# Antibody Fv design against a bacterial pentapeptide repeat-containing protein

Target, a bacterial pentapeptide repeat-containing protein (possibly one domain of it): MSKFKEGPLVLMLRDGEVEQFNASTRKTETLDLSNANLRGADLRHVDLHKADLRGAYCHSADLRGVDLSQANLEGASFHRARVSGAYFPANVPGEEIKMSLELGTRIRCRPA

Starting Fv, with heavy (HC) and light (LC) chains each numbered sequentially: VH: EVQLLESGGGLVQPGGSLRLTCATSGFTSDNYLLSWVRQAPGKGLEWVSSYINEGSATYYADSVKGRFTISRDNSKSTLSLHMNSLRAEDSALYFCAKLDYSDGIRIGFGSWGQGTLVTVSS VL: DIQMTQSPSTLSASVGDRVTITCRASQSISTKLAWYQQKPGKAPKLLIYTASTLQSGVPSRFSGSGSGTEFTLTISSLQPDDFATYYCQHVSVSINTFGQGTKVEIK

The predicted pose of the binder on its target:
Amino acid sequence: MSKFKEGPLVLMLRDGEVEQFNASTRKTETLDLSNANLRGADLRHVDLHKADLRGAYCHSADLRGVDLSQANLEGASFHRARVSGAYFPANVPGEEIKMSLELGTRIRCRPA
Amino acid sequence: EVQLLESGGGLVQPGGSLRLTCATSGFTSDNYLLSWVRQAPGKGLEWVSSYINEGSATYYADSVKGRFTISRDNSKSTLSLHMNSLRAEDSALYFCAKLDYSDGIRIGFGSWGQGTLVTVSS
Amino acid sequence: DIQMTQSPSTLSASVGDRVTITCRASQSISTKLAWYQQKPGKAPKLLIYTASTLQSGVPSRFSGSGSGTEFTLTISSLQPDDFATYYCQHVSVSINTFGQGTKVEIK
């Protein structure tokens, strides 16, 4: 297994401290959540639109309605995540998303 | 080895200002949280402020909001607490401390400095 | 904000006694609680984290229990080195709260 990112921001997300997380990251140009363990996290109101989620583990996470259109999802996994109404980046094919949701595969983004 | 060394305490009049500094070393990760915790003479511990290096986020106890500012200078490896509008109840020994965590678990403040004394008196 | 209330405020005990200190949170904090020992003129020392896990190097006579809103620190057989003030703390990456402390004094 890959070593997960640790830190105060990931702890906030795992504990559901969404308002504190958003306030803490409001001024951040790029949000580094690469390799974050977000299993089971309720991410619905979290501002992730420019997040670096490379290699993030989003198993069973709740991402309904979340704007990921500018996020970097290379290598992220969404096994059993809830994603209805989410906006995915244009460089991630629907088939990659479906496979990740059903089988836990790591997302492969199309080259720019 | 994590090391924390506070300085900048002293005697100041009510309404005055003071800048505390904590020299930091021995960090193994850029994902750290540093805090100021104070203790008035003969009293208990009171958390004052925290700085999260990732995102440069800051938090304050209600008793100091609007008067104190925490900041970090990574090039000098220092944490600062700028204290304005000081009151008698701000008199305390001020500790610098580092929050430990592992595997997504909050451990607690495992590293502390020795403290620097602030006395607010006319 | 979460309030942490310790009892008793002061406790007199003899070497060899079993000592129990309680800490109550104003709302559930799960197991996000740490215990510290502090001696006069010194920085606090972390004893127990996640309510019940002993920090490395801490004697096994110290133990912690509880979850939710009620927590205890127990010293099974008090030693001369254990006369100190003990604090509980709700551990958070944002707003942290300490209990008011329990001073353990020689009887």
């Amino acid at each position: 297994m890959s070593k997960f990112k640790e830190g105060p921001l990931v702890l906030m997300l795992r504990d559901g401290e969404v308002e504190q997380f958003n306030a803490s990251t409001r001024k951040t140009e790029t949000l580094d959540l690469s390799n974050a363990n977000l299993r089971g996290a309720d991410l619905r109101h979290v501002d992730l639109h420019k997040a670096d989620l490379r290699g993030a583990y989003c198993h069973s996470a709740d991402l309904r309605g979340v704007d990921l259109s500018q996020a970097n999802l290379e290598g992220a996994s969404f096994h059993r995540a809830r994603v209805s109404g989410a906006y995915f980046p244009a460089n991630v094919p629907g088939e990659e998303i479906k496979m990740s949701l059903e089988l836990g595969t790591r997302i492969r983004c199309r080259p720019a | 080895e994590v090391q924390l060394l506070e300085s900048g305490g002293g005697l100041v009049q009510p309404g005055g200002s003071l800048r505390l500094t904590c020299a930091t070393s021995g960090f193994t990760s850029d994902n750290y949280l540093l805090s100021w915790v104070r203790q008035a003479p003969g009293k208990g511990l009171e958390w004052v402020s925290s700085y999260i290096n990732e995102g440069s986020a800051t938090y304050y106890a209600d008793s100091v909001k609007g008067r104190f500012t925490i900041s970090r200078d990574n090039s000098k490896s220092t944490l600062s607490l700028h204290m304005n509008s000081l009151r008698a109840e701000d008199s305390a020994l001020y500790f610098c401390a580092k929050l430990d965590y592992s595997d997504g678990i909050r451990i607690g403040f495992g590293s502390w400095g020795q403290g620097t004394l602030v006395t607010v008196s006319s | 904000d979460i309030q942490m209330t310790q009892s008793p405020s002061t406790l007199s005990a003899s070497v060899g006694d079993r000592v129990t200190i309680t800490c109550r949170a104003s709302q559930s904090i799960s197991t996000k609680l740490a215990w510290y020992q502090q001696k006069p003129g010194k920085a606090p020392k972390l004893l127990i984290y996640t309510a019940s896990t002993l920090q490395s190097g801490v004697p096994s006579r110290f133990s912690g229990s509880g979850s939710g809103t009620e927590f205890t620190l127990t010293i099974s057989s008090l030693q001369p080195d254990d006369f100190a003030t003990y604090y509980c703390q709700h551990v958070s990456v944002s707003i942290n709260t300490f209990g008011q402390g329990t001073k353990v004094e020689i009887k």

All structures and binding effects here were computed, so they are plausible estimates rather than measurements.

Mutant 1. The binder with HC Y32L was predicted to match the starting design, the current lead at this point. In CDR-H1, HC Tyr32 had only grazed target Pro8, and leucine made no steady contact. The aromatic ring seemed dispensable, but the edit was not kept.

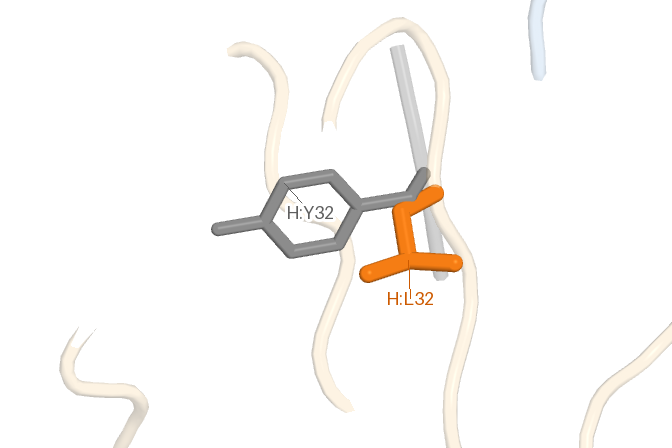
HC Y32L with no target residue near enough to draw; close-ups show old side chains in gray, new ones in orange and target residues in blue. These views use one predicted model apiece and draw its polar contacts as dashes; the text counts only contacts that most of the models share.

Mutant 2. LC S92R + I95F versus the current lead: predicted binding was better. Neither CDR-L3 position had held a steady target contact. LC Arg92 now packed against target Glu17 and formed a salt bridge with it, replacing one from HC Arg106, while LC Ser94 gained hydrogen bonds to the same glutamate. LC Phe95 made no steady contact. Better engagement of Glu17 was the likely benefit, though the edits were not separated. Both were carried forward.

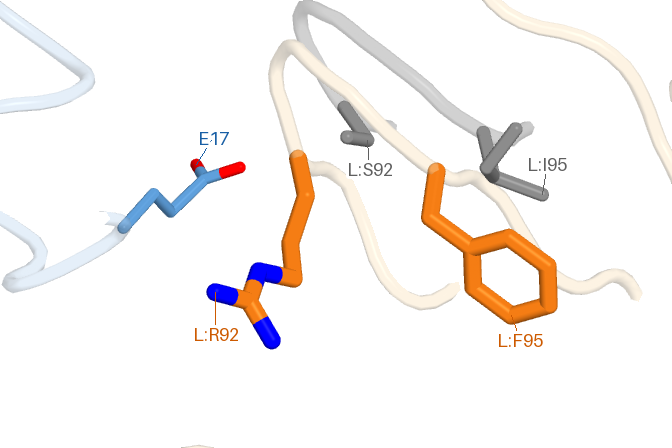
LC S92R + I95F with target Glu17.

Mutant 3. With HC E54W + R106Y, expected binding went down. In CDR-H2, tryptophan spread over target Leu9, Thr25, Thr28, Leu31 and Asp32 but gave up the salt bridge from HC Glu54 to target Lys5. In CDR-H3, tyrosine replaced the salt bridge from HC Arg106 to target Asp15 with a hydrogen bond. The wider packing apparently did not make up for the lost charge pairing.

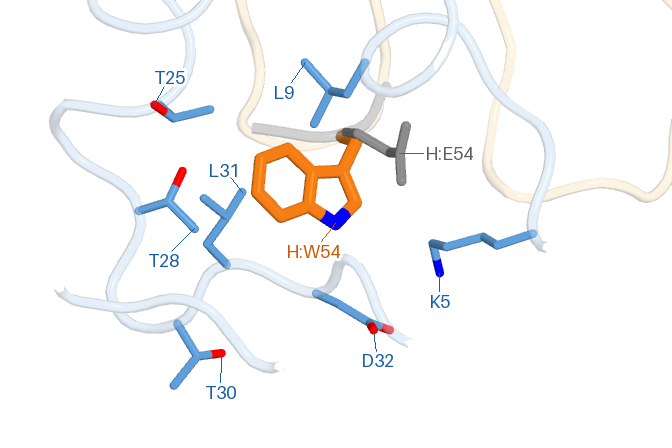
HC E54W with target Lys5, Leu9, Thr25, Thr28, Thr30, Leu31 and Asp32.

Mutant 4. For HC E54L, the predicted verdict was strongly detrimental. Leucine lost the salt bridge to target Lys5 and only brushed target Leu9, against which glutamate had packed. LC Ser94 also lost its backbone hydrogen bond to target Glu17. This single edit suggested that HC Glu54 was an anchor, supplying both charge and packing.

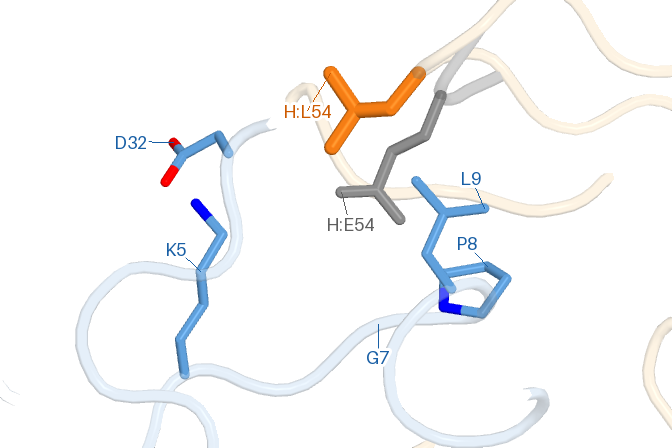
HC E54L with target Lys5, Gly7, Pro8, Leu9 and Asp32.

Mutant 5. The binder with HC S29F + A57L + Y101F was predicted to outbind the current lead. In CDR-H2, HC Leu57 reached target Thr25 as well as Ser24, which alanine had already touched. In CDR-H3, HC Phe101 retained tyrosine's packing on target Glu6, Gly7 and Pro8, so the hydroxyl seemed unnecessary. HC position 29 made no steady contact either way. No single edit could be credited, and all three were kept.

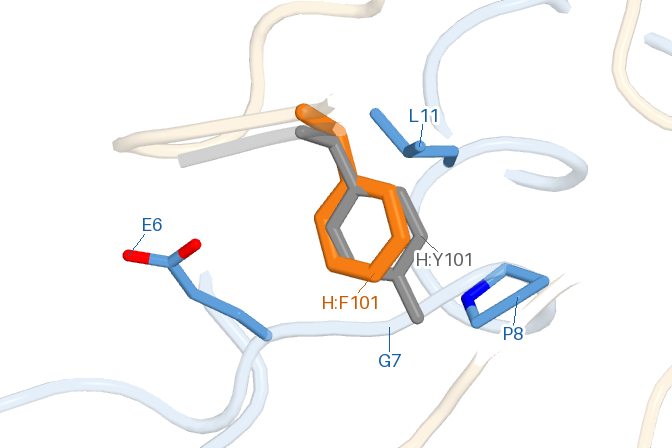
HC Y101F with target Glu6, Gly7, Pro8 and Leu11.

Mutant 6. HC F101Y + LC R92D, set against the current lead, came out worse in the prediction. The restored tyrosine kept the ring's contacts and added target Leu11. LC Asp92, however, put a negative charge beside target Glu17, where arginine had made a salt bridge. Repulsion was the likelier cause, even though HC Arg106 regained its own bridge to Glu17.

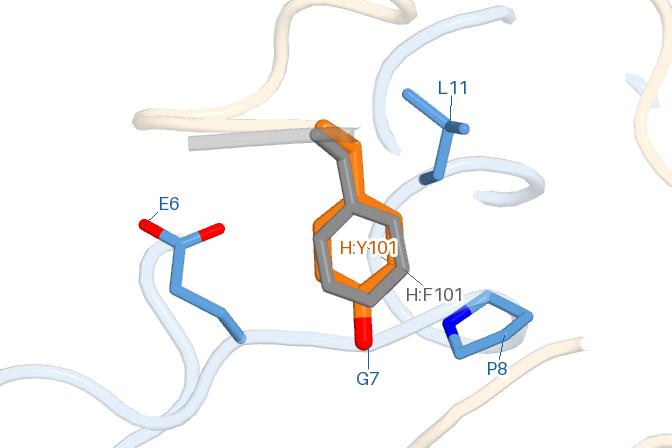
HC F101Y with target Glu6, Gly7, Pro8 and Leu11.

Mutant 7. Making LC V91K lowered predicted binding. Neither side chain at this CDR-L3 position contacted the target steadily, but HC Glu54 and HC Tyr59 lost hydrogen bonds to the backbone of target Leu9 and Gln20, respectively. Lysine may have disturbed the loop's support, although the contacts gave no direct explanation.

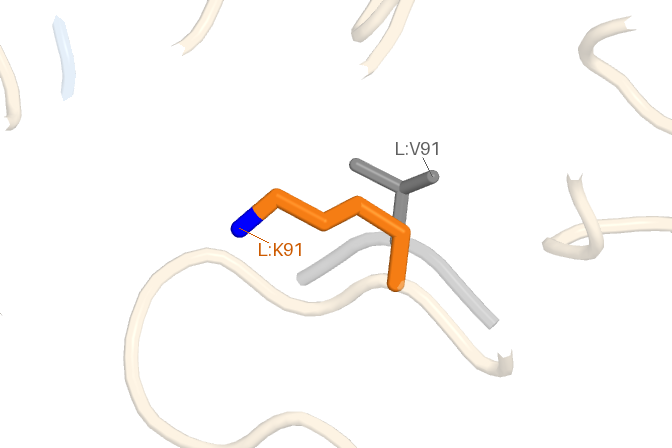
LC V91K with no target residue near enough to draw.

Mutant 8. LC R92H + S94N was predicted to be highly detrimental. LC His92 offered target Glu17 a hydrogen bond in place of a salt bridge. LC Asn94 still packed on target Gln20 but lost both of serine's hydrogen bonds to Glu17, and neighboring LC Val93 lost its backbone bond too. CDR-L3 appeared to depend on this close-fitting polar network.

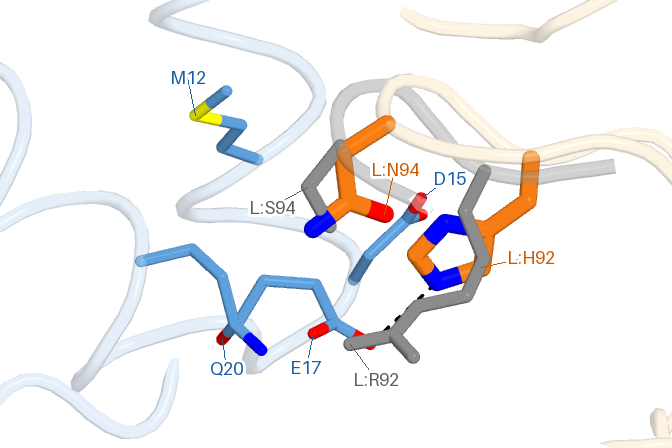
LC R92H + S94N with target Met12, Asp15, Glu17 and Gln20.

Mutant 9. The binder with HC L33W + E54L + L57D fell far short of the current lead in predicted binding. It could not be placed reliably on the target, so its contacts were unknown. The edits added bulk near target Pro8, put a charge where leucine had packed on target Ser24 and Thr25, and repeated E54L, which had been costly alone.

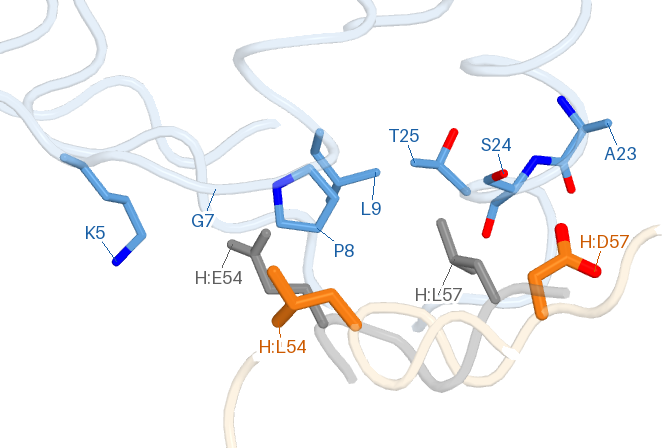
HC E54L + L57D with target Lys5, Gly7, Pro8, Leu9, Ala23, Ser24 and Thr25.

Mutant 10. HC R106N versus the current lead: modelled binding improved. Asparagine kept the packing on target Leu11 but gave up the salt bridge to target Asp15. The two hydrogen bonds lost in mutant 7 disappeared here too, so the contacts did not explain the gain. Possibly a compact, neutral residue fitted beside Leu11 more easily than a long, charged one. The edit was carried forward.

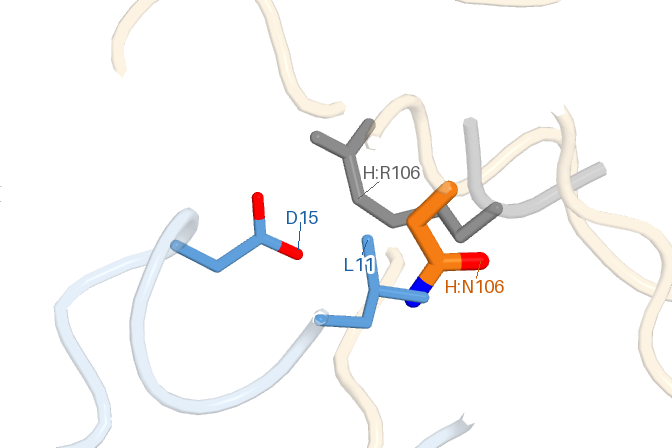
HC R106N with target Leu11 and Asp15.

Mutant 11. With HC F101Q + N106F, predicted binding dropped sharply. HC Phe101 had covered target Glu6, Gly7, Pro8 and Leu11, whereas glutamine only skimmed Glu6 and Leu11. HC Phe106 packed on Pro8 and Leu11, but HC Asn31 lost its hydrogen bond to the Glu6 backbone. A ring at 106 apparently could not replace the one at 101, and may itself have crowded the site.

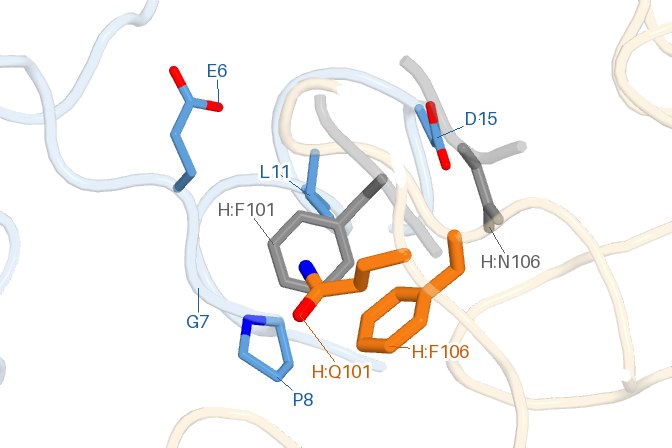
HC F101Q + N106F with target Glu6, Gly7, Pro8, Leu11 and Asp15.

Mutant 12. For HC L99G + D103Y + N106T, the computed verdict was severely detrimental. All three lay in CDR-H3. Glycine lost leucine's slight contact with target Leu11, and threonine touched Leu11 more lightly than asparagine had. HC Tyr103 kept the backbone hydrogen bond to target Glu6 and removed a like-charge pairing, yet HC Phe101 no longer packed on Glu6. The loop may have loosened, with no one edit clearly responsible.

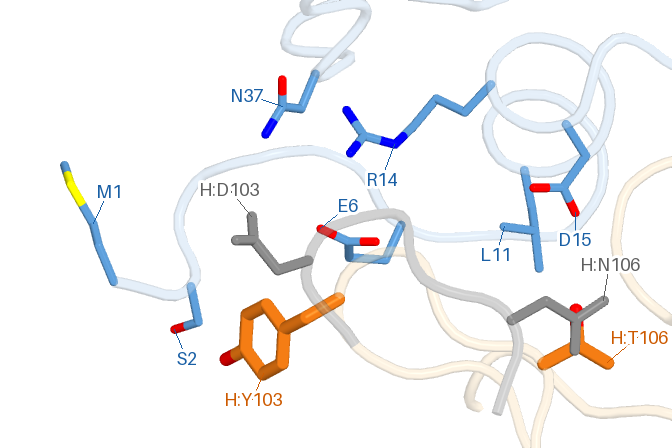
HC D103Y + N106T with target Met1, Ser2, Glu6, Leu11, Arg14, Asp15 and Asn37.

Mutant 13. The binder with HC L33M + L57F + S102P was expected to bind about as well as the current lead. HC Phe57 added target Leu9 and Thr25 to the Ser24 contact, while HC Met33 touched target Pro8 less than leucine had. Beside the new proline, HC Asp103 lost both its backbone hydrogen bond and its like-charge approach to target Glu6. Gains and losses may have cancelled, and nothing was kept.

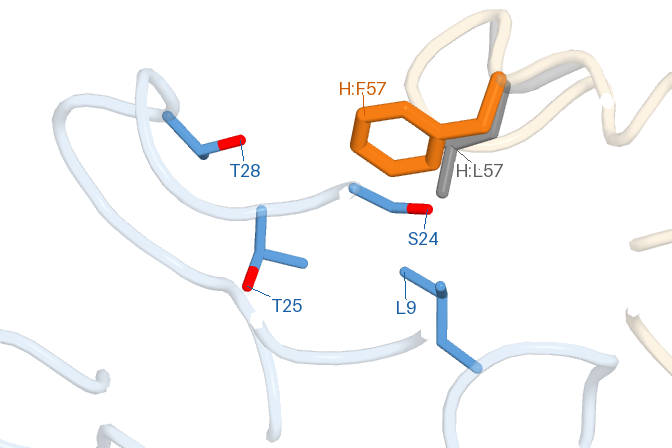
HC L57F with target Leu9, Ser24, Thr25 and Thr28.

Mutant 14. HC G55L, compared with the current lead, was better in the prediction. Glycine at this CDR-H2 position had made no steady contact, whereas leucine packed against helical Leu9 of the target. Other contacts were unchanged, so the gain probably came from covering more hydrophobic surface while HC Glu54 stayed paired with target Lys5. The edit was kept.

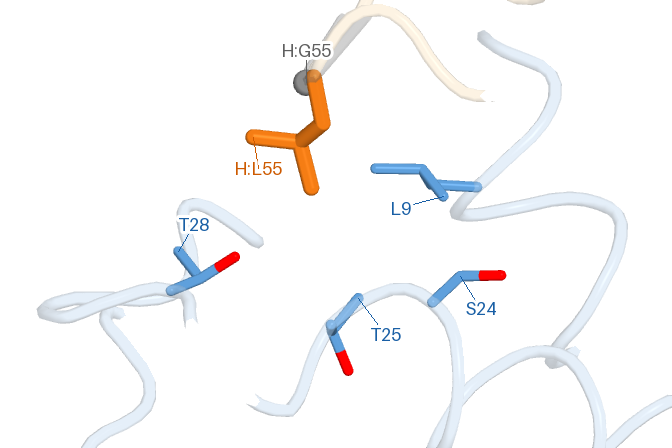
HC G55L with target Leu9, Ser24, Thr25 and Thr28.

Mutant 15. Making HC Y32S reduced expected binding. Serine, like tyrosine, only grazed target Pro8, leaving the loss unexplained by contacts. Since leucine had been tolerated in mutant 1, this position may have needed some bulk to support CDR-H1.

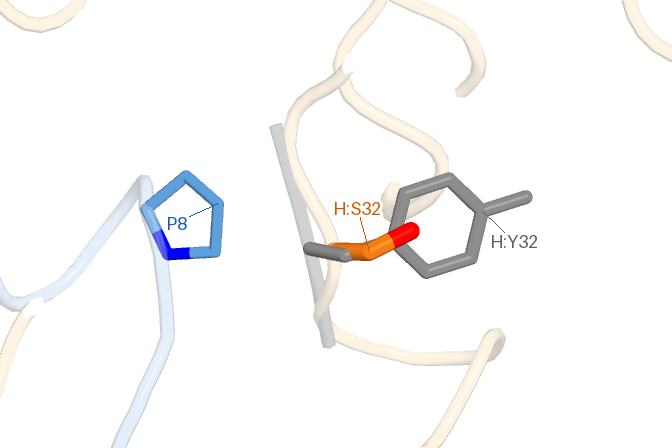
HC Y32S with target Pro8.

Mutant 16. HC I52A + LC V93H + LC F95S was predicted to be detrimental. HC Ala52 still packed on target Pro8. LC His93 gained a hydrogen bond to target Gln20 but lost valine's packing on target Leu11 and its backbone bond to target Glu17. LC Ser95 lost the Gln20 contact that phenylalanine had by then acquired, and LC Arg92 and Ser94 each lost a Glu17 contact. Reduced hydrophobic packing and a weaker Glu17 network plausibly shared the blame.

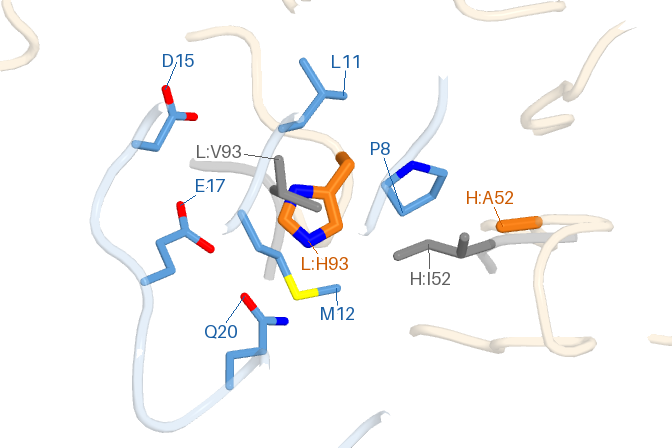
HC I52A + LC V93H with target Pro8, Leu11, Met12, Asp15, Glu17 and Gln20.

The best design was mutant 14, carrying HC S29F + G55L + A57L + Y101F + R106N and LC S92R + I95F. It was predicted to bind far better than the start, with a confidently modelled interface.

Final sequence: VH: EVQLLESGGGLVQPGGSLRLTCATSGFTFDNYLLSWVRQAPGKGLEWVSSYINELSLTYYADSVKGRFTISRDNSKSTLSLHMNSLRAEDSALYFCAKLDFSDGINIGFGSWGQGTLVTVSS VL: DIQMTQSPSTLSASVGDRVTITCRASQSISTKLAWYQQKPGKAPKLLIYTASTLQSGVPSRFSGSGSGTEFTLTISSLQPDDFATYYCQHVRVSFNTFGQGTKVEIK

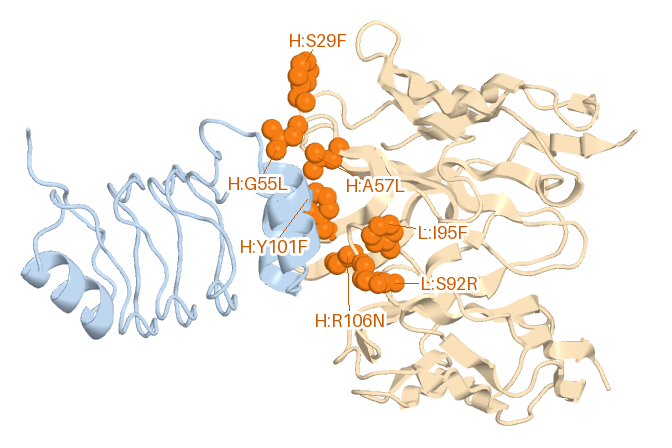
The final complex, with the target in pale blue, the binder in pale orange and side chains that differ from the start as orange spheres.

The predictions favored hydrophobic cover over the target's helical Pro8, Leu9, Leu11 and Met12. This came from an aromatic ring at HC 101 and aliphatic residues at HC 33, 52 and 55 and LC 93. HC Leu57 and Tyr59 extended the interface to target Ser24, and compact asparagine was preferred to arginine at HC 106.

Around that patch, they favored matched polar partners: HC Glu54 for target Lys5, LC Lys32 for target Asp15, and LC Arg92 and Ser94 for target Glu17. In the final model, Arg92 packed against Glu17 without a salt bridge, while Ser94 and the LC Val93 backbone supplied the hydrogen bonds.

The clearest things to avoid, each tested alone, were leucine at HC 54, serine at HC 32 and lysine at LC 91. Combined edits also argued against an acid facing target Glu17, disruption of the CDR-L3 hydrogen bonds, and loss of the ring at HC 101.